# Shaping a minibinder for a bacterial protein-tyrosine-phosphatase

This site on a bacterial protein-tyrosine-phosphatase mixes loop-borne tyrosines and histidines with acidic and basic side chains. A binder must fit against rings while compensating the polar groups it takes out of water.

Target sequence: MQIPNIKSLSMKKVLFVCLGNICRSPMAEGVFQDLLEQNNLTDQISCDSAGTGAYHVGELADHRMRDTAKQHNLELTSRARQVTEEDLHEFDYVLAMDKSNYRNIMRLTNDPNSIKAQVMLMRDFDELDQGGEVPDPYYGGIDGFENVYQILKRSNEKFLAHIQQAEN

Starting design, an 88-residue minibinder: SLKELMKKVLMKHVDSIPDEQFKYNVENTDVDVKDVSREDLKKYMMENFDKEYKKQNIYEEDPEDDAKEMFKAFLHKFKKKLKEEKEQ

Structure prediction before any mutation:
Amino acid sequence: MQIPNIKSLSMKKVLFVCLGNICRSPMAEGVFQDLLEQNNLTDQISCDSAGTGAYHVGELADHRMRDTAKQHNLELTSRARQVTEEDLHEFDYVLAMDKSNYRNIMRLTNDPNSIKAQVMLMRDFDELDQGGEVPDPYYGGIDGFENVYQILKRSNEKFLAHIQQAEN
Amino acid sequence: SLKELMKKVLMKHVDSIPDEQFKYNVENTDVDVKDVSREDLKKYMMENFDKEYKKQNIYEEDPEDDAKEMFKAFLHKFKKKLKEEKEQ
Repeated sequence: MQIPNIKSLSMKKVLFVCLGNICRSPMAEGVFQDLLEQNNLTDQISCDSAGTGAYHVGELADHRMRDTAKQHNLELTSRARQVTEEDLHEFDYVLAMDKSNYRNIMRLTNDPNSIKAQVMLMRDFDELDQGGEVPDPYYGGIDGFENVYQILKRSNEKFLAHIQQAEN
Repeated sequence: SLKELMKKVLMKHVDSIPDEQFKYNVENTDVDVKDVSREDLKKYMMENFDKEYKKQNIYEEDPEDDAKEMFKAFLHKFKKKLKEEKEQ
């Protein structure tokens, strides 16, 4: 048995945030969890999702998003919850799906220099559209849910690489 | 007041949804209730608006964004209510 070094025992925590926590952020969570499992990183990194609004607290993800996830061998089982100021001290990374989400996350604190979390935009990690936003697919057709999946898969791959490099 | 503005924006949002889109949203939920009247949904929303509004402590800069999210939530809750009534 090897003695694990302190970095290998340090759990990094990632929180994905949108408005409702029923489409974009549950998919981001599901995609990221799958990447962690594929890379054997679940002992080092964990993730969750939340919403800036409380409208859907207790709901599963939208069934169309759950169906899209199943097509990619993912199960979205989390229930919506509201993001809190405490999350900004618990999580190392908070990924906002759009600029409105970002602003509302930052409104949770009166002192942004005191929080543990690094708050970022999800698509800053999307090489195809850096600085873009993850669109809300709810009102569109099924192609919108697949498009969100593809955005989040691409973005999360680069984000995972980013946080692994920061560990070095 | 922000509450009265959001109530008006919510009703305007619901009225603005084309009939085909409204039917699509009704049909594409977990709850198997097909016949949802726009007018009955609006009545339910008016009766329950204050309760749902009180749950929020963060509001979007654009009240239309909150309205869109409230519609999603109210539609889900209303369909659950209708399903429970059918099963009685």

All structures here are computed models of the complex, and all outcomes are predictions drawn from them, not measurements.

## Trial 1: D66H

Could you tell me whether D66H improves the binder's affinity?

Prediction: No, affinity is steady. In binder helix 4, histidine touches and hydrogen-bonds to target Tyr55, as aspartate does. Elsewhere, binder Glu61 gains a salt bridge to target Arg107 while binder Asn57 and Ile58 lose contacts. Asp66 stays.

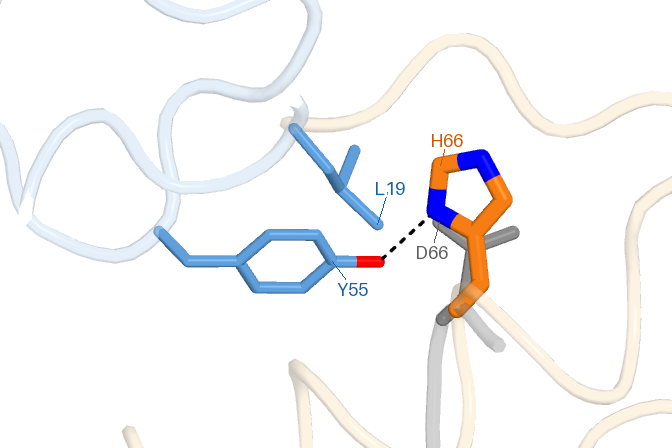
D66H beside target Leu19 and Tyr55, with the old side chain gray, the new one orange and target residues blue. Throughout, dashed lines are the polar contacts of just the one model drawn; the description keeps to bonds found in a majority of the models.

## Trial 2: F71R

Should F71R be considered a gain-of-binding variant?

Prediction: No, it loses a great deal of binding. Phe71, in binder helix 4, rests against target Tyr139. Arginine keeps that contact and adds a hydrogen bond, but binder His13 loses its own bond to Tyr139. A flexible, charged side chain may be a poor replacement for the ring. Phe71 stays.

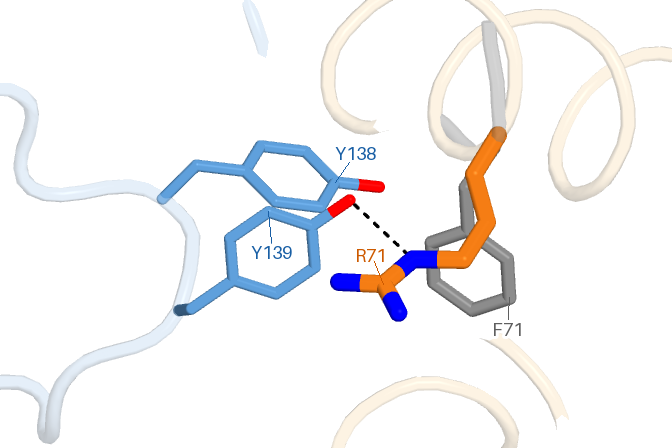
F71R with target Tyr138 and Tyr139.

## Trial 3: N25L

Does N25L sacrifice binding strength?

Prediction: No, strength improves. Asn25, in binder helix 2, only grazes target Tyr138 and Tyr139, whereas leucine settles against both. Covering the rings with a nonpolar side chain probably explains the gain. N25L is carried forward.

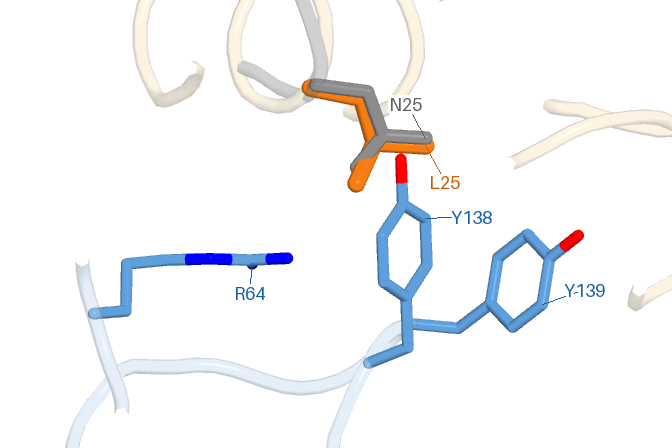
N25L with target Arg64, Tyr138 and Tyr139.

## Trial 4: D66Y

Does the D66Y variant bind more tightly than the best design so far?

Prediction: No, less tightly. Tyrosine touches target Leu19 as well as Tyr55, but lacks the hydrogen bond to Tyr55 that aspartate and histidine both make. Binder Asn28 and Ile58 also lose contacts, though Glu61 gains some. The missing bond or the added bulk may be responsible. Asp66 stays.

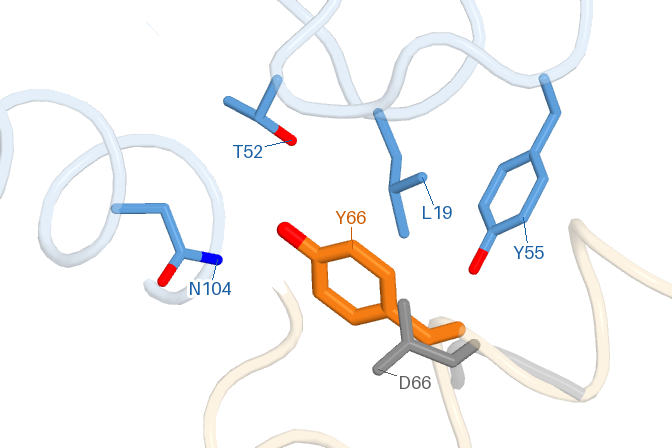
D66Y with target Leu19, Thr52, Tyr55 and Asn104.

## Trial 5: E69D

Does the binder bind the target better with E69D?

Prediction: No, worse. Glu69, in binder helix 4, lies against target Leu19, Gly20, Tyr55 and His56 and hydrogen-bonds to His56. The shorter aspartate still bonds to His56 but no longer fits snugly against it or Gly20. Lost reach seems to outweigh relief from the like charge of target Asp136. Glu69 stays.

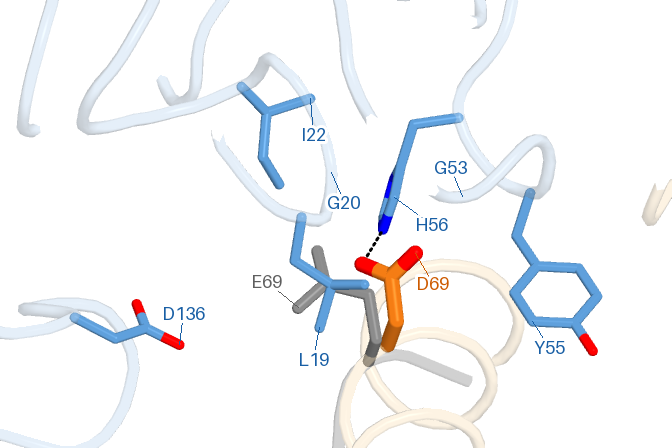
E69D with target Leu19, Gly20, Tyr55, His56 and Asp136.

## Trial 6: Q56E

How would Q56E change the interaction with the target?

Prediction: It likely wouldn't change it. Gln56, in a binder loop, touches target Ala54 and Tyr55 and hydrogen-bonds to the Ala54 backbone. Glutamate makes no lasting contact. Either those contacts matter little, or shifts elsewhere, such as binder Asp30 bonding to target His63, compensate. Gln56 stays.

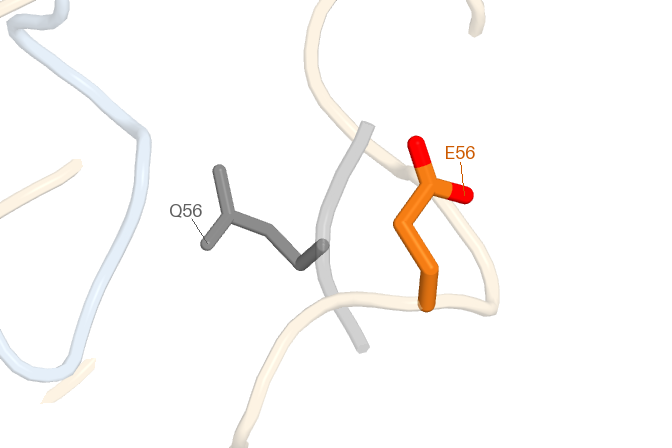
Q56E, with the old binder laid onto the new pose.

## Trial 7: L25F

Could you tell me whether L25F improves affinity for the target?

Prediction: No, affinity is steady. Phenylalanine covers target Tyr138 and Tyr139 as leucine does, suggesting that this binder position needs nonpolar surface but not necessarily a ring. Leu25 stays.

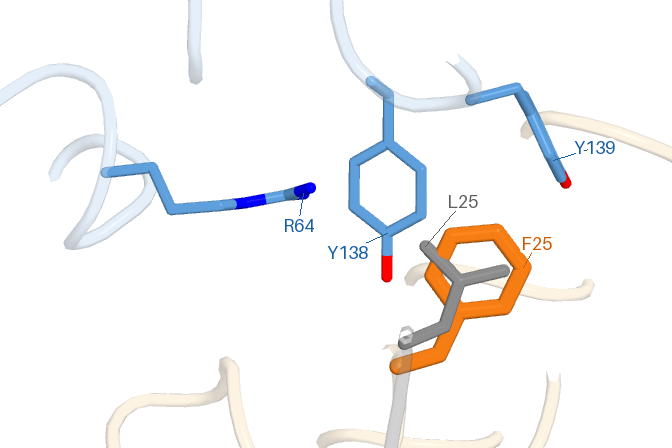
L25F with target Arg64, Tyr138 and Tyr139.

## Trial 8: Y59F

Should Y59F be considered a gain-of-binding variant?

Prediction: Yes, it gains binding. This binder loop residue hydrogen-bonds to target Arg107 through its backbone, with or without the hydroxyl. Elsewhere, binder Thr29 meets target Tyr138 and binder Lys72 meets target Tyr139, while binder Asn28 stops resting against target Arg64. The local contacts do not explain the gain. Y59F is carried forward alongside N25L.

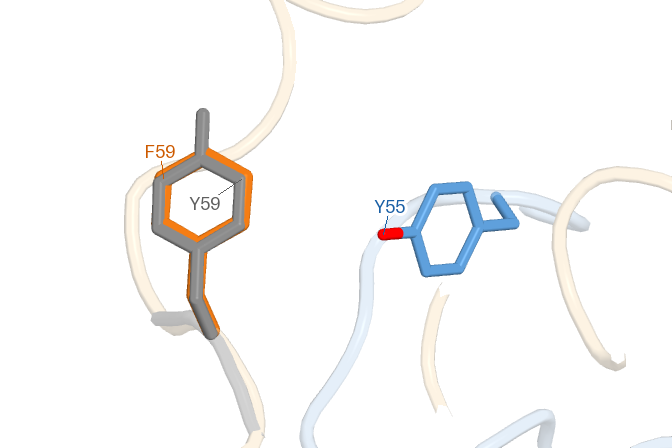
Y59F with target Tyr55.

## Trial 9: Q21K

Does Q21K sacrifice binding strength?

Prediction: No, strength is preserved. From binder helix 2, both glutamine and lysine hydrogen-bond to the backbone of target Tyr139, so either donor appears to serve. Gln21 stays.

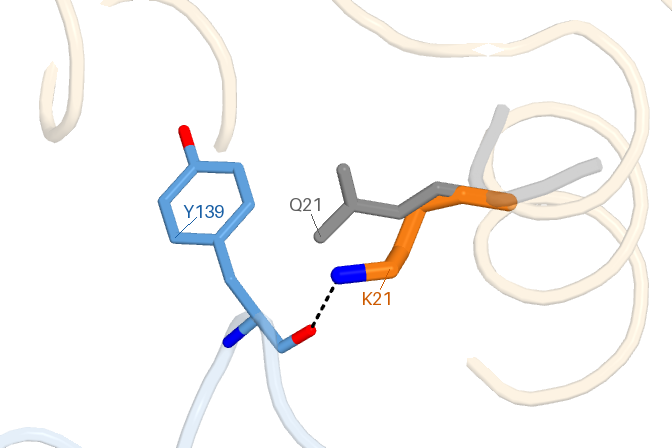
Q21K with target Tyr139.

## Trial 10: K3E

Does the K3E variant bind more tightly than the best design so far?

Prediction: No, just as tightly. Neither side chain at this spot in binder helix 1 holds a contact with the target, which is probably why reversing the charge matters little. Lys3 stays.

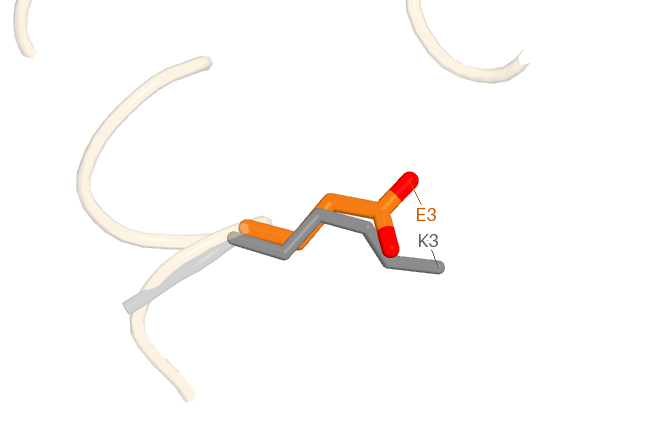
K3E, with no target residue near enough to draw.

## Trial 11: K77R

Does the binder bind the target better with K77R?

Prediction: No, about the same. In binder helix 4, arginine preserves both lysine's positive charge and its hydrogen bond to the backbone of target Tyr55. Lys77 stays.

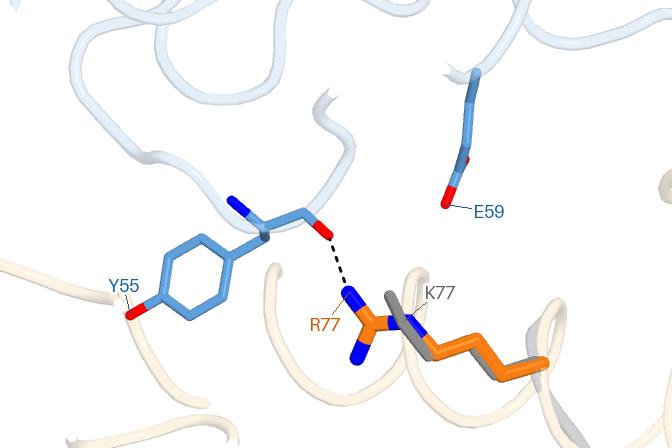
K77R with target Tyr55 and Glu59.

## Trial 12: K72M

How would K72M change the interaction with the target?

Prediction: It would weaken it greatly. Lys72, in binder helix 4, lies along target Tyr138 and Tyr139 and forms a salt bridge with target Asp136. Methionine keeps the ring contacts but has no charge to offer. The lost bridge is the likeliest cause, although binder Thr29 also slips off target Tyr138. Lys72 stays.

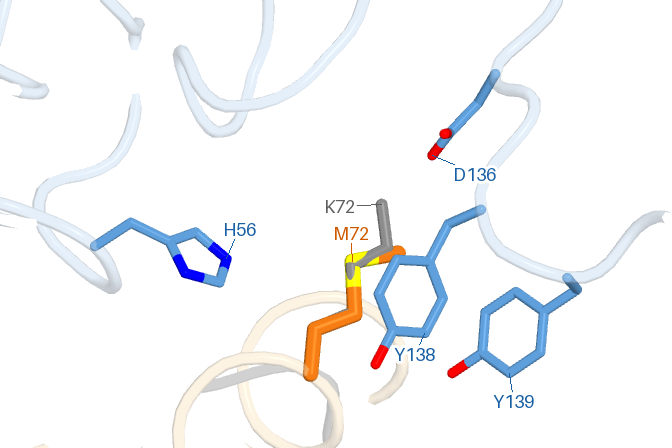
K72M with target His56, Asp136, Tyr138 and Tyr139.

## Trial 13: M6H

Could you tell me whether M6H improves the binder's affinity?

Prediction: No, affinity is steady. Met6, in binder helix 1, only brushes target Tyr55, and histidine finds no stable partner on the target, so little seems to be at stake. Met6 stays.

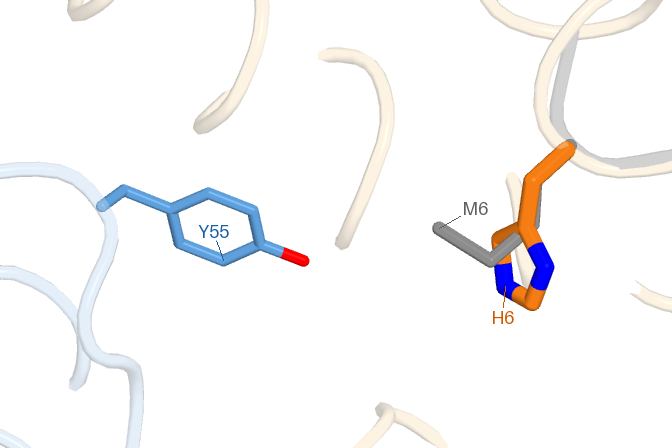
M6H with target Tyr55.

## Trial 14: H13P

Should H13P be considered a gain-of-binding variant?

Prediction: No, it loses binding heavily. His13, in binder helix 1, touches and hydrogen-bonds to target Tyr139. The proline variant cannot be placed reliably on the target, so its contacts are unknown. Proline cannot donate a hydrogen bond and may also distort the helix. His13 stays.

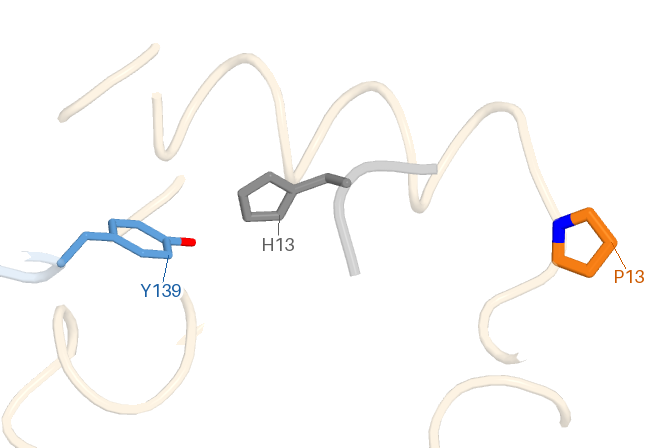
H13P with target Tyr139, the variant laid onto the earlier design's pose.

## Trial 15: F71L

Does F71L sacrifice binding strength?

Prediction: Yes, strength is sacrificed. Leucine still touches target Tyr139, but binder His13 no longer rests against that ring, and binder Thr29 leaves target Tyr138. Together with the arginine result, this suggests that phenylalanine's flat ring helps organize its neighbors. Phe71 stays.

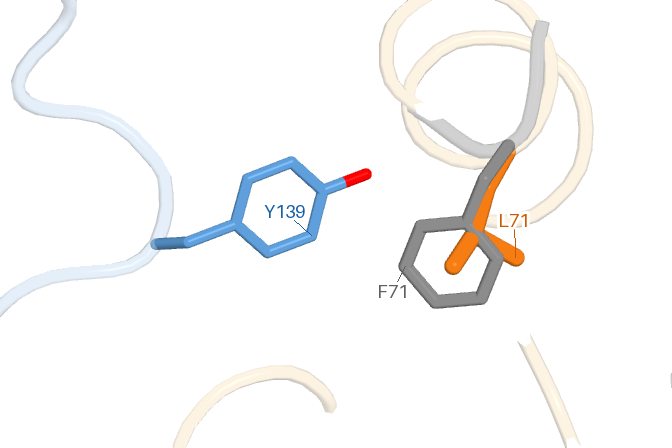
F71L with target Tyr139.

## Trial 16: E69A

Does the E69A variant bind more tightly than the best design so far?

Prediction: No, far less tightly. Alanine still touches target Leu19 and Tyr55 but gives up Gly20 and His56, hydrogen bond included. It lacks both the bond and the charge that aspartate retains, which may explain the larger drop. Glu69 stays.

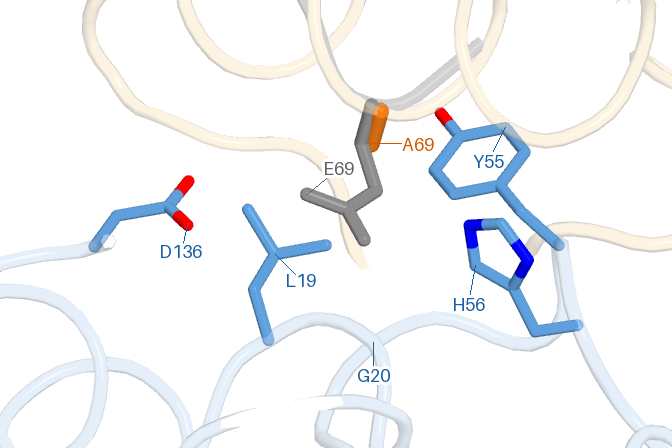
E69A with target Leu19, Gly20, Tyr55, His56 and Asp136.

## Trial 17: E69Q

Does the binder bind the target better with E69Q?

Prediction: No, far worse. Glutamine keeps the contacts with target Leu19 and Tyr55 and the hydrogen bond to His56, yet loses the close fit against Gly20 and His56. Length and a hydrogen bond are apparently not enough. Both neutral substitutions cost more than aspartate does, so the carboxylate seems important despite nearby target Asp136. Glu69 stays.

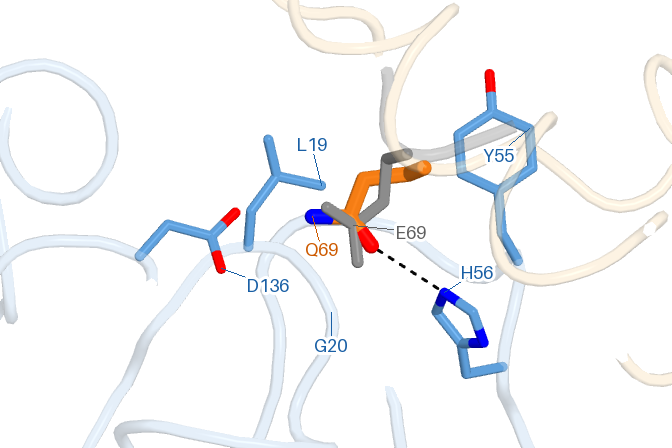
E69Q with target Leu19, Gly20, Tyr55, His56 and Asp136.

## What this target wants

The best design overall carries N25L and Y59F. It is predicted to bind far better than the start, with a confidently modeled interface.

Final sequence: SLKELMKKVLMKHVDSIPDEQFKYLVENTDVDVKDVSREDLKKYMMENFDKEYKKQNIFEEDPEDDAKEMFKAFLHKFKKKLKEEKEQ

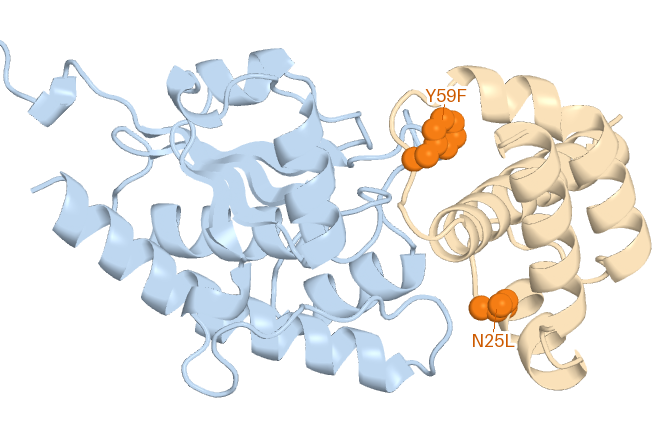
The final complex, target pale blue and binder pale orange, with the side chains changed by N25L and Y59F as orange spheres.

The predictions favor a binder that surrounds target Tyr138 and Tyr139, using leucine or phenylalanine at position 25, phenylalanine at 71 and histidine at 13, though only proline is tried in that histidine's place. They also favor charge on binder helix 4, where Glu69 reaches target Gly20 and His56, and Lys72 pairs with target Asp136. Binder position 66 does best with a side chain that hydrogen-bonds to target Tyr55, and position 59 prefers phenylalanine to tyrosine for unclear reasons.

Binder positions 3, 6, 21, 56 and 77 tolerate the substitutions tried. The predictions argue against shortening or neutralizing Glu69, removing the charge of Lys72, replacing the ring of Phe71, and placing tyrosine at 66 or proline at 13.